# Designing a minibinder against a DUF3052 domain-containing protein

Target, a DUF3052 domain-containing protein from Actinomycetes: MNTPAPPSADSGSDGSGTVERLGFAAEQIVQEFGWDEDVDNDFRFAVEDLIGSELEDEDYTGETDAVVFWWRADDGDLTDALINLVGVVEEGGFVVALTPKDRDAGAVDPAEIDEASGTAGLHTAGAFNASPSWRATKLVTPKGRR

Starting binder, 83 residues: QLEVLLEMLRRKIARYQEILVEYQSRLAEFAAAAASGSPEGNEEARRLLAEIARDRTKLRKTAIEIRILIEEIREAIRELRSQ

The target's site is strongly acidic. A helical stretch carries Asn41, Asp42, Arg44, Phe45, Glu48 and Asp49, a strand supplies Glu32, and loops add Trp35, Asp36, Glu37, Glu54, Asp57 and Asp59. The binder meets it with two helices. All structures and outcomes here are computed, and none is measured. Each trial is compared with the reference, the best design up to that point, beginning with the starting binder.

## Trial 1

Will R54L/K61Q let the binder engage the target more strongly in the model? No, far less strongly.

On binder helix 2, Arg54 forms a salt bridge with target Asp59, which leucine only grazes. Binder Lys61 pairs with target Glu32 and rests on Trp35. Glutamine keeps the packing but replaces the salt bridge with a hydrogen bond. Losing positive charge against an acidic surface may be the cost, though neither edit is tested alone. Both are dropped.

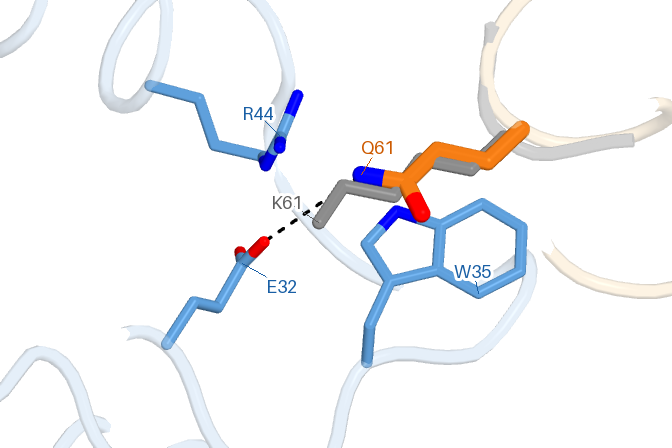
K61Q near target Glu32, Trp35 and Arg44, with the old binder laid onto the new pose (old side chain gray, new one orange, target residues blue). Dashes in these pictures mark polar contacts in a single prediction; the text goes by what most predictions agree on, which may be fewer bonds.

## Trial 2

Assume V4R/R11N/K61F are introduced. Is binding predicted to drop? Yes, sharply.

The variant cannot be placed reliably, so its contacts are unknown. In the reference, Val4 and Arg11 on binder helix 1 only brush the target, near Asp49 and Glu54 respectively. Lys61 has more to lose, since phenylalanine cannot pair with target Glu32. That makes K61F a plausible but unproven cause. The reference stands.

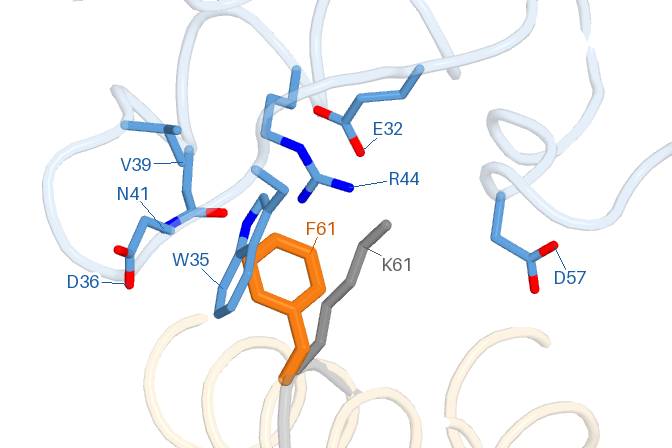
K61F among target residues including Glu32, Trp35 and Arg44, with the variant laid onto the earlier pose.

## Trial 3

What is the predicted verdict on M8L/I68Y/R78A: tighter, looser or the same binding? Looser.

Binder Met8 and Ile68 pack against target Phe45 from different helices. Here Leu8 loses that contact, while Tyr68 keeps it but gives up target Asn41. Binder position 78 makes no lasting contact either way. Binder Lys12 also loses its salt bridge to target Glu48, and both Lys12 and Arg15 stop packing on Glu54, suggesting that helix 1 sits less well. The edits are discarded.

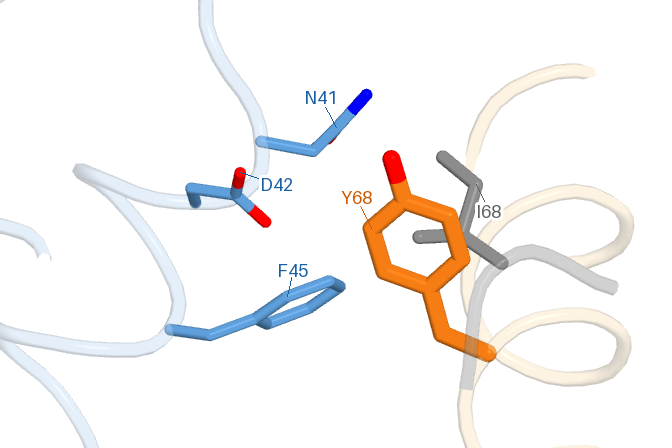
I68Y beside target Asn41, Asp42 and Phe45.

## Trial 4

In the computational model, does T57Y/I64N/R78A tighten or loosen the complex? It tightens it.

Thr57 on binder helix 2 has no stable contact, whereas tyrosine packs on target Trp35 and hydrogen-bonds to its backbone. Binder Asn64 stays on Trp35, trading isoleucine's packing on Glu37 for a hydrogen bond to Asn41. Ala78 remains out of contact.

Elsewhere, binder Arg60 gains a salt bridge to target Asp36, while binder Arg54 and Lys58 lose theirs to Asp59 and Asp57, and Arg15 stops packing on Glu54. A better hold around Trp35 may outweigh these losses, but no single edit can be credited. This variant becomes the reference.

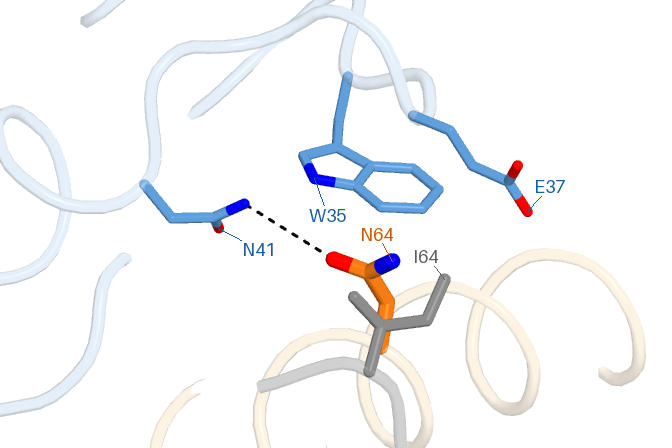
I64N with target Trp35, Glu37 and Asn41.

## Trial 5

Is it true that R15N/I68Q leaves predicted binding unaffected? No, it falls steeply.

Binder Arg15 gives up its salt bridge to target Asp57, and the shorter, neutral asparagine hydrogen-bonds to Glu54 instead. Binder Gln68 hydrogen-bonds to target Asn41 and Asp42 but loses isoleucine's packing on Phe45. Although binder Lys58 regains its bridge to Asp57, the new polar contacts appear to be poor compensation. Neither edit is kept.

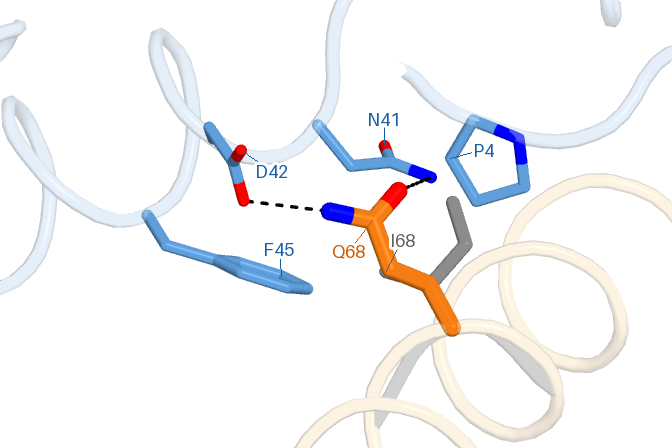
I68Q near target Asn41, Asp42 and Phe45, with the old binder laid onto the new pose.

## Trial 6

Should R54M be considered a downgrade from the reference? No, it is a predicted upgrade.

In this reference, binder Arg54 no longer holds a steady contact, so there is no salt bridge to sacrifice. Methionine just reaches target Asp59. The gain belongs to this one edit, but so faint a contact does not explain it. Met54 is carried forward.

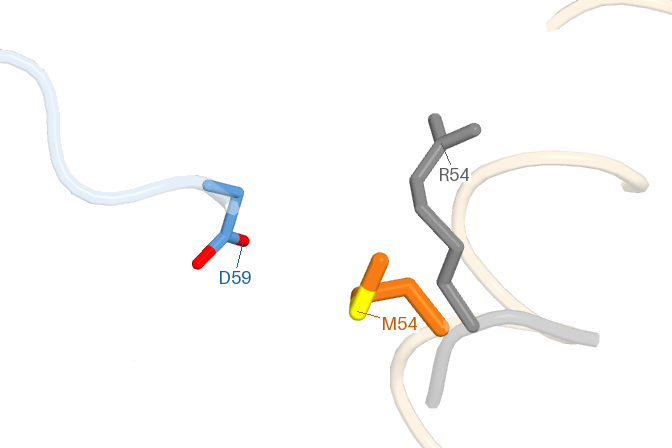
R54M near target Asp59.

## Trial 7

Is K12T/R15K expected to make the binder engage the target more strongly? No, much less strongly.

In the reference, binder Lys12 forms salt bridges with target Glu48 and Glu54, and Arg15 with Asp57. Threonine is short and uncharged, while lysine keeps arginine's charge but lacks its broad hydrogen-bonding group. The variant has no trustworthy pose, so a weakened anchor on helix 1 is only an inference. The reference is unchanged.

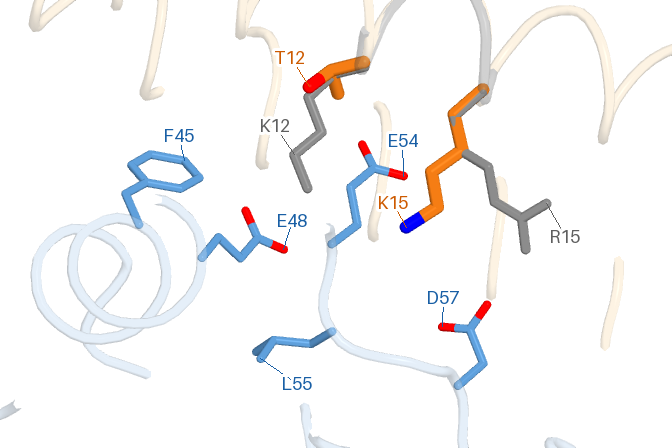
K12T/R15K near target Glu48, Glu54 and Asp57, with the variant laid onto the earlier pose.

## Trial 8

Suppose L49A is introduced. Is binding predicted to drop? No, it stays about level.

Neither leucine nor alanine at this position on binder helix 2 makes lasting contact with the target, which fits the lack of effect. Leu49 stays.

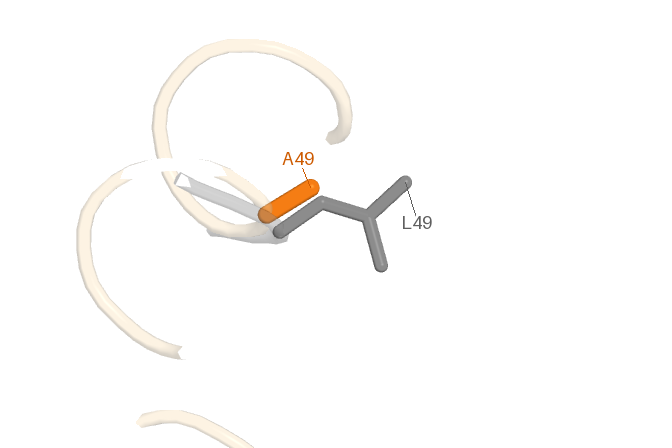
L49A, with no target residue close enough to be drawn.

## Trial 9

Does R11M/E65D give tighter, looser or the same predicted binding? Tighter.

Binder Arg11 only skims target Gly52 and Glu54, whereas methionine packs on Glu54. Binder Asp65 preserves glutamate's salt bridge with target Arg44 and its packing on Phe45, but the shorter side chain no longer brings its negative charge close to Glu48. Better packing and less repulsion could both help, even though binder Lys12 now lies near the like-charged target Arg44. Both edits enter the reference.

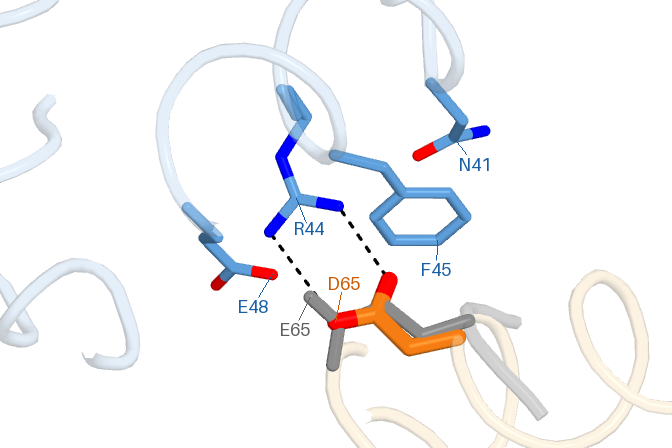
E65D with target Asn41, Arg44, Phe45 and Glu48.

## Trial 10

In the model, does M8L/I68Y/R74A tighten or loosen the complex? It loosens it.

Binder Leu8 has only a glancing contact with target Phe45, where methionine packs. Binder Tyr68 retains packing on Asn41 and Phe45 and adds a hydrogen bond to Asp42, while position 74 stays out of contact. Binder Lys12 gains packing on Phe45 and moves away from Arg44, and Asn64 regains a hydrogen bond to target Asn41. These mostly favorable-looking changes do not account for the decline. The edits are set aside.

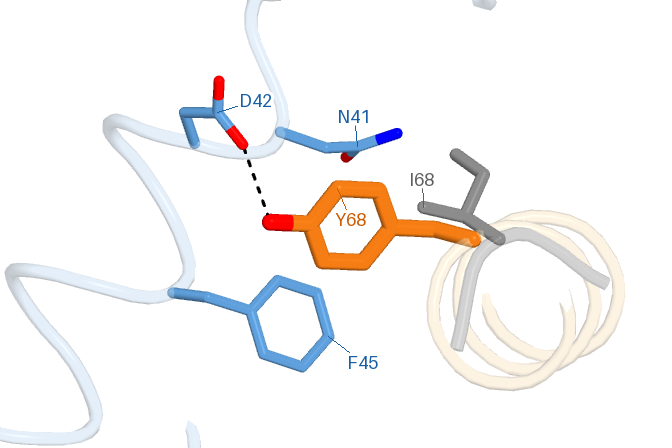
I68Y near target Asn41, Asp42 and Phe45, with the old binder laid onto the new pose.

## Trial 11

Is it true that L6Q leaves predicted binding unaffected? Yes, essentially.

Position 6 on binder helix 1 has no persistent target contact as leucine or glutamine, so the added polarity seems to matter little to the interface. The reference keeps Leu6.

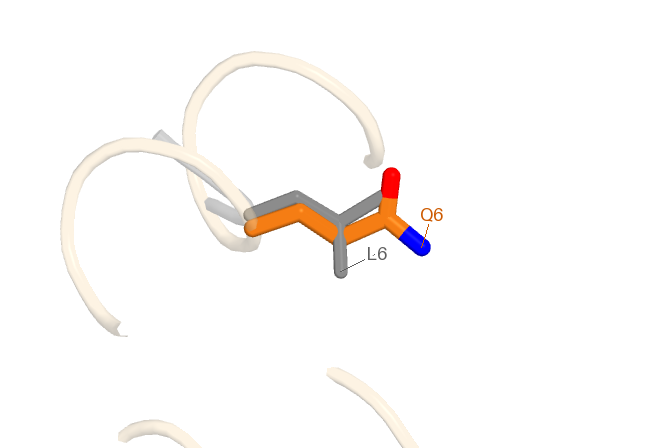
L6Q, with no target residue near enough to be shown.

## Trial 12

Does the model treat M11H/K58R/R60Y as a downgrade? Yes, a large one.

No dependable pose emerges. In the reference, binder Met11 packs on target Glu54, Lys58 pairs with Asp59, and Arg60 lies on Trp35 while bridging to Asp36 and Glu37. K58R conserves charge, but R60Y removes the charge that serves those neighboring acids. It is a reasonable suspect, although the edits cannot be separated. None is kept.

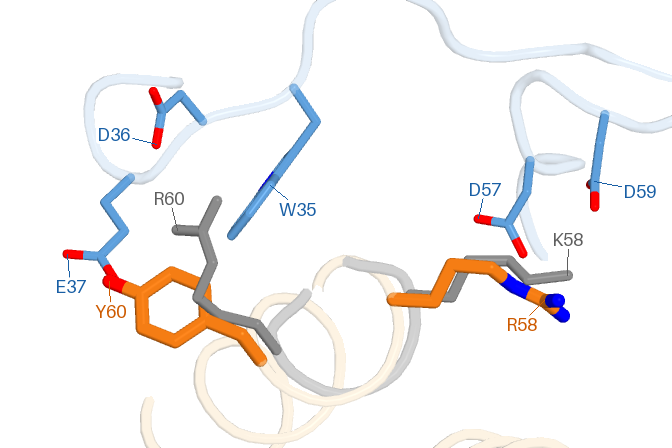
R60Y and K58R near target Trp35, Asp36, Glu37, Asp57 and Asp59, with the variant laid onto the earlier pose.

## Trial 13

Will M8L let the binder engage the target more strongly in the model? No, about as strongly.

Binder Leu8 packs on target Phe45 as methionine does, so either hydrophobic side chain appears to serve. This shifts suspicion in trial 10 toward I68Y, R74A or the combination. Met8 stays.

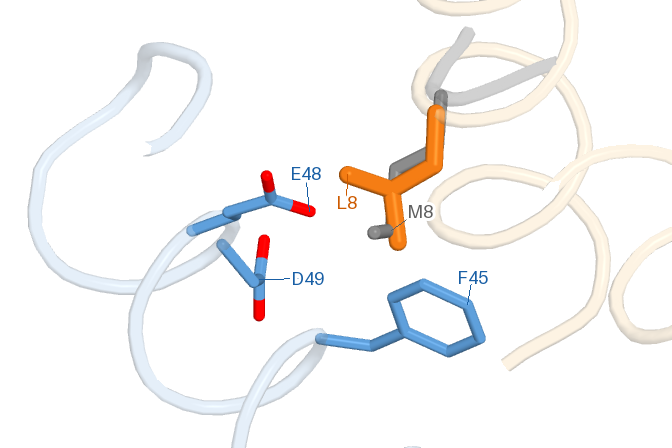
M8L beside target Phe45, Glu48 and Asp49.

## Trial 14

Assume V21G is introduced. Is binding predicted to drop? No, it holds roughly steady.

Position 21 on binder helix 1 makes no regular target contact before or after. Glycine generally destabilizes helices, but no cost shows in this comparison. Val21 is retained.

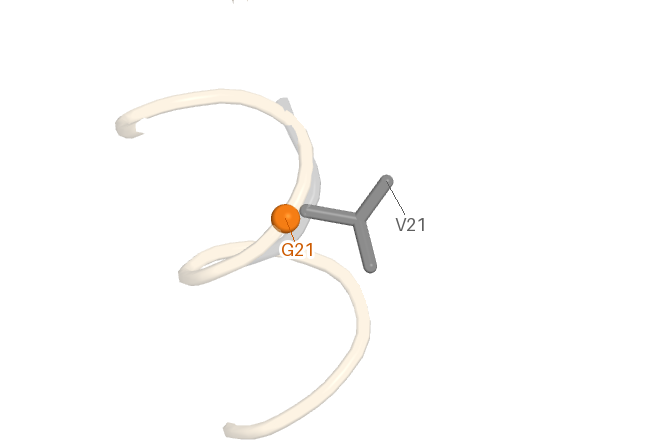
V21G, with no target residue within drawing range.

## Trial 15

What is the modelled verdict on M54R/K61R/E72K: tighter, looser or the same? About the same.

Binder Arg54 restores a salt bridge with target Asp59. Binder Arg61 keeps lysine's contacts with Glu32 and Trp35, exchanges a salt bridge to Asp57 for packing, and hydrogen-bonds to the backbone of target Leu55. Binder Lys72 turns repulsion from Asp42 into a salt bridge and packs on Phe45.

Binder Lys58 also gains packing on Asp59, but Met11 loses it on Glu54. Gains and losses may cancel, especially as Met54 is preferred in trial 6. The reference stands.

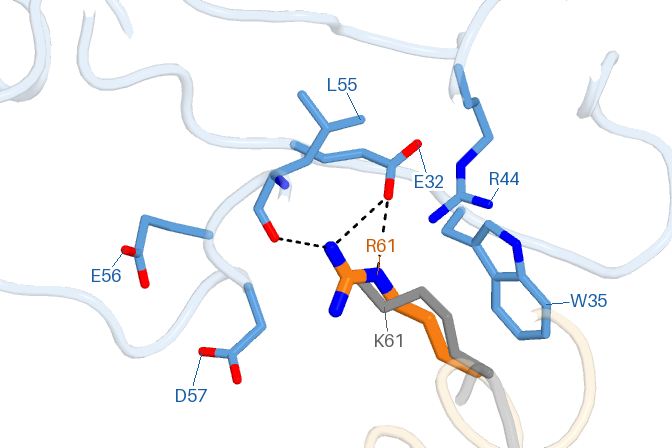
K61R among target residues including Glu32, Trp35, Arg44, Leu55 and Asp57.

## Trial 16

Does K12S/I68Y tighten or loosen the computed complex? It loosens it.

Serine at binder position 12 cannot form lysine's salt bridges with target Glu48 and Glu54, and only grazes the latter. Binder Tyr68 again packs on Asn41 and Phe45 and hydrogen-bonds to Asp42. Binder Met8 gains packing on target Asp49, and Asn64 a hydrogen bond to Asn41. The lost charge is a likely cause, but Tyr68 also accompanies the declines in trials 3 and 10. Both edits are dropped.

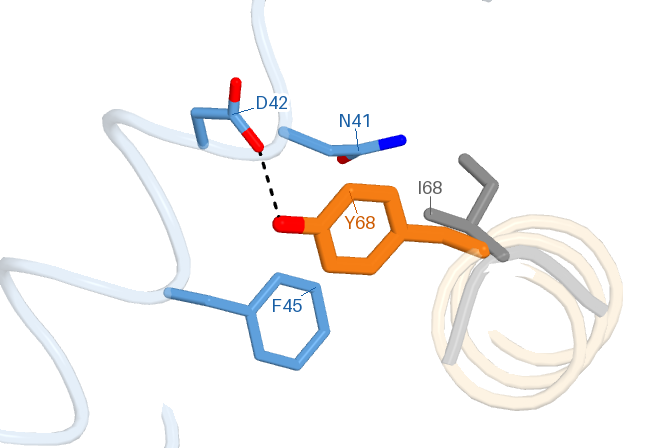
I68Y with target Asn41, Asp42 and Phe45.

## Trial 17

Is it true that M8A/M11F/R60S leaves predicted binding unaffected? No, it drops greatly.

The model cannot settle on a pose. Alanine offers little to replace binder Met8 on target Phe45, and phenylalanine is bulkier and stiffer than Met11 against Glu54. Serine has neither the reach nor the charge of binder Arg60 for Trp35, Asp36 and Glu37. Any of these could contribute, and none is adopted.

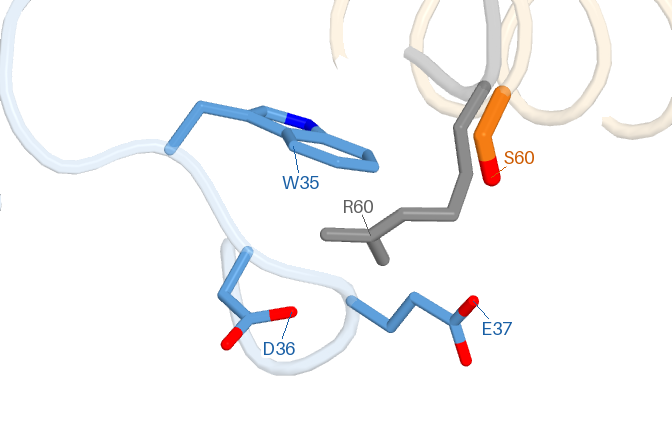
R60S near target Trp35, Asp36 and Glu37, with the variant laid onto the earlier pose.

## Trial 18

Should M11A/N64V/E72K be considered a downgrade? No, it is predicted to be a lateral move.

Binder Ala11 loses most of methionine's contact with target Glu54, and Val64 packs on Trp35 as asparagine does. Binder Lys72 again pairs with Asp42 and touches Phe45. That gain may offset the loss at position 11, or both may be small. The reference is retained.

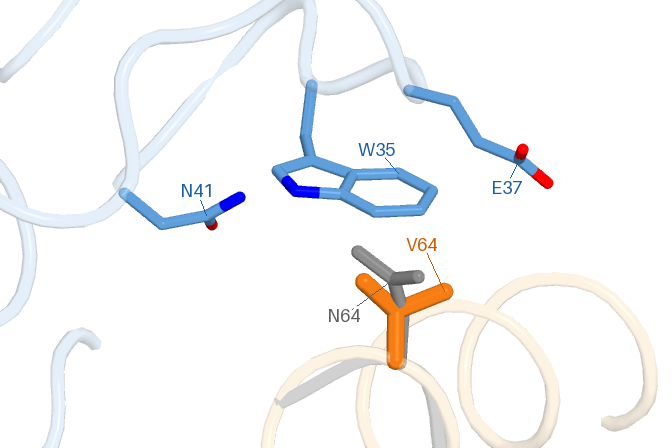
N64V with target Trp35, Glu37 and Asn41.

## The final design

The best design is the trial 9 variant, which carries R11M/R54M/T57Y/I64N/E65D/R78A. It is predicted to bind far better than the starting binder, with a confidently modelled interface.

Final sequence: QLEVLLEMLRMKIARYQEILVEYQSRLAEFAAAAASGSPEGNEEARRLLAEIAMDRYKLRKTANDIRILIEEIREAIAELRSQ

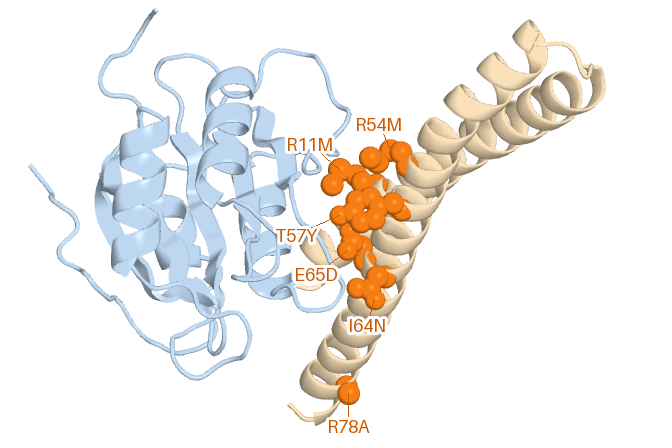
The whole final complex, with the target pale blue, the binder pale orange and side chains that differ from the start as orange spheres.

## What this target wants from a binder

The predictions favor long, positive side chains facing the target's acids: binder Lys12 for Glu48 and Glu54, Arg15 for Asp57, Lys58 for Asp59, Arg60 for Asp36 and Glu37, and lysine or arginine at 61 for Glu32. Target Arg44 takes an acidic partner, with the short Asp65 staying clear of Glu48.

They also favor covering both aromatic residues. Target Phe45 is met by methionine or leucine at binder position 8, along with Ile68 and Leu69. Target Trp35 is met by binder Tyr57, Arg60, Lys61 and a compact residue at 64, such as asparagine or valine. Methionine suits binder positions 11 and 54, while the substitutions tried at 6, 21 and 49 make little difference.

The predictions argue against removing the charge at binder position 12, 15, 60 or 61, and against tyrosine or glutamine at 68, although all of this evidence comes from combined edits. Extra hydrogen bonds or salt bridges do not guarantee better predicted binding.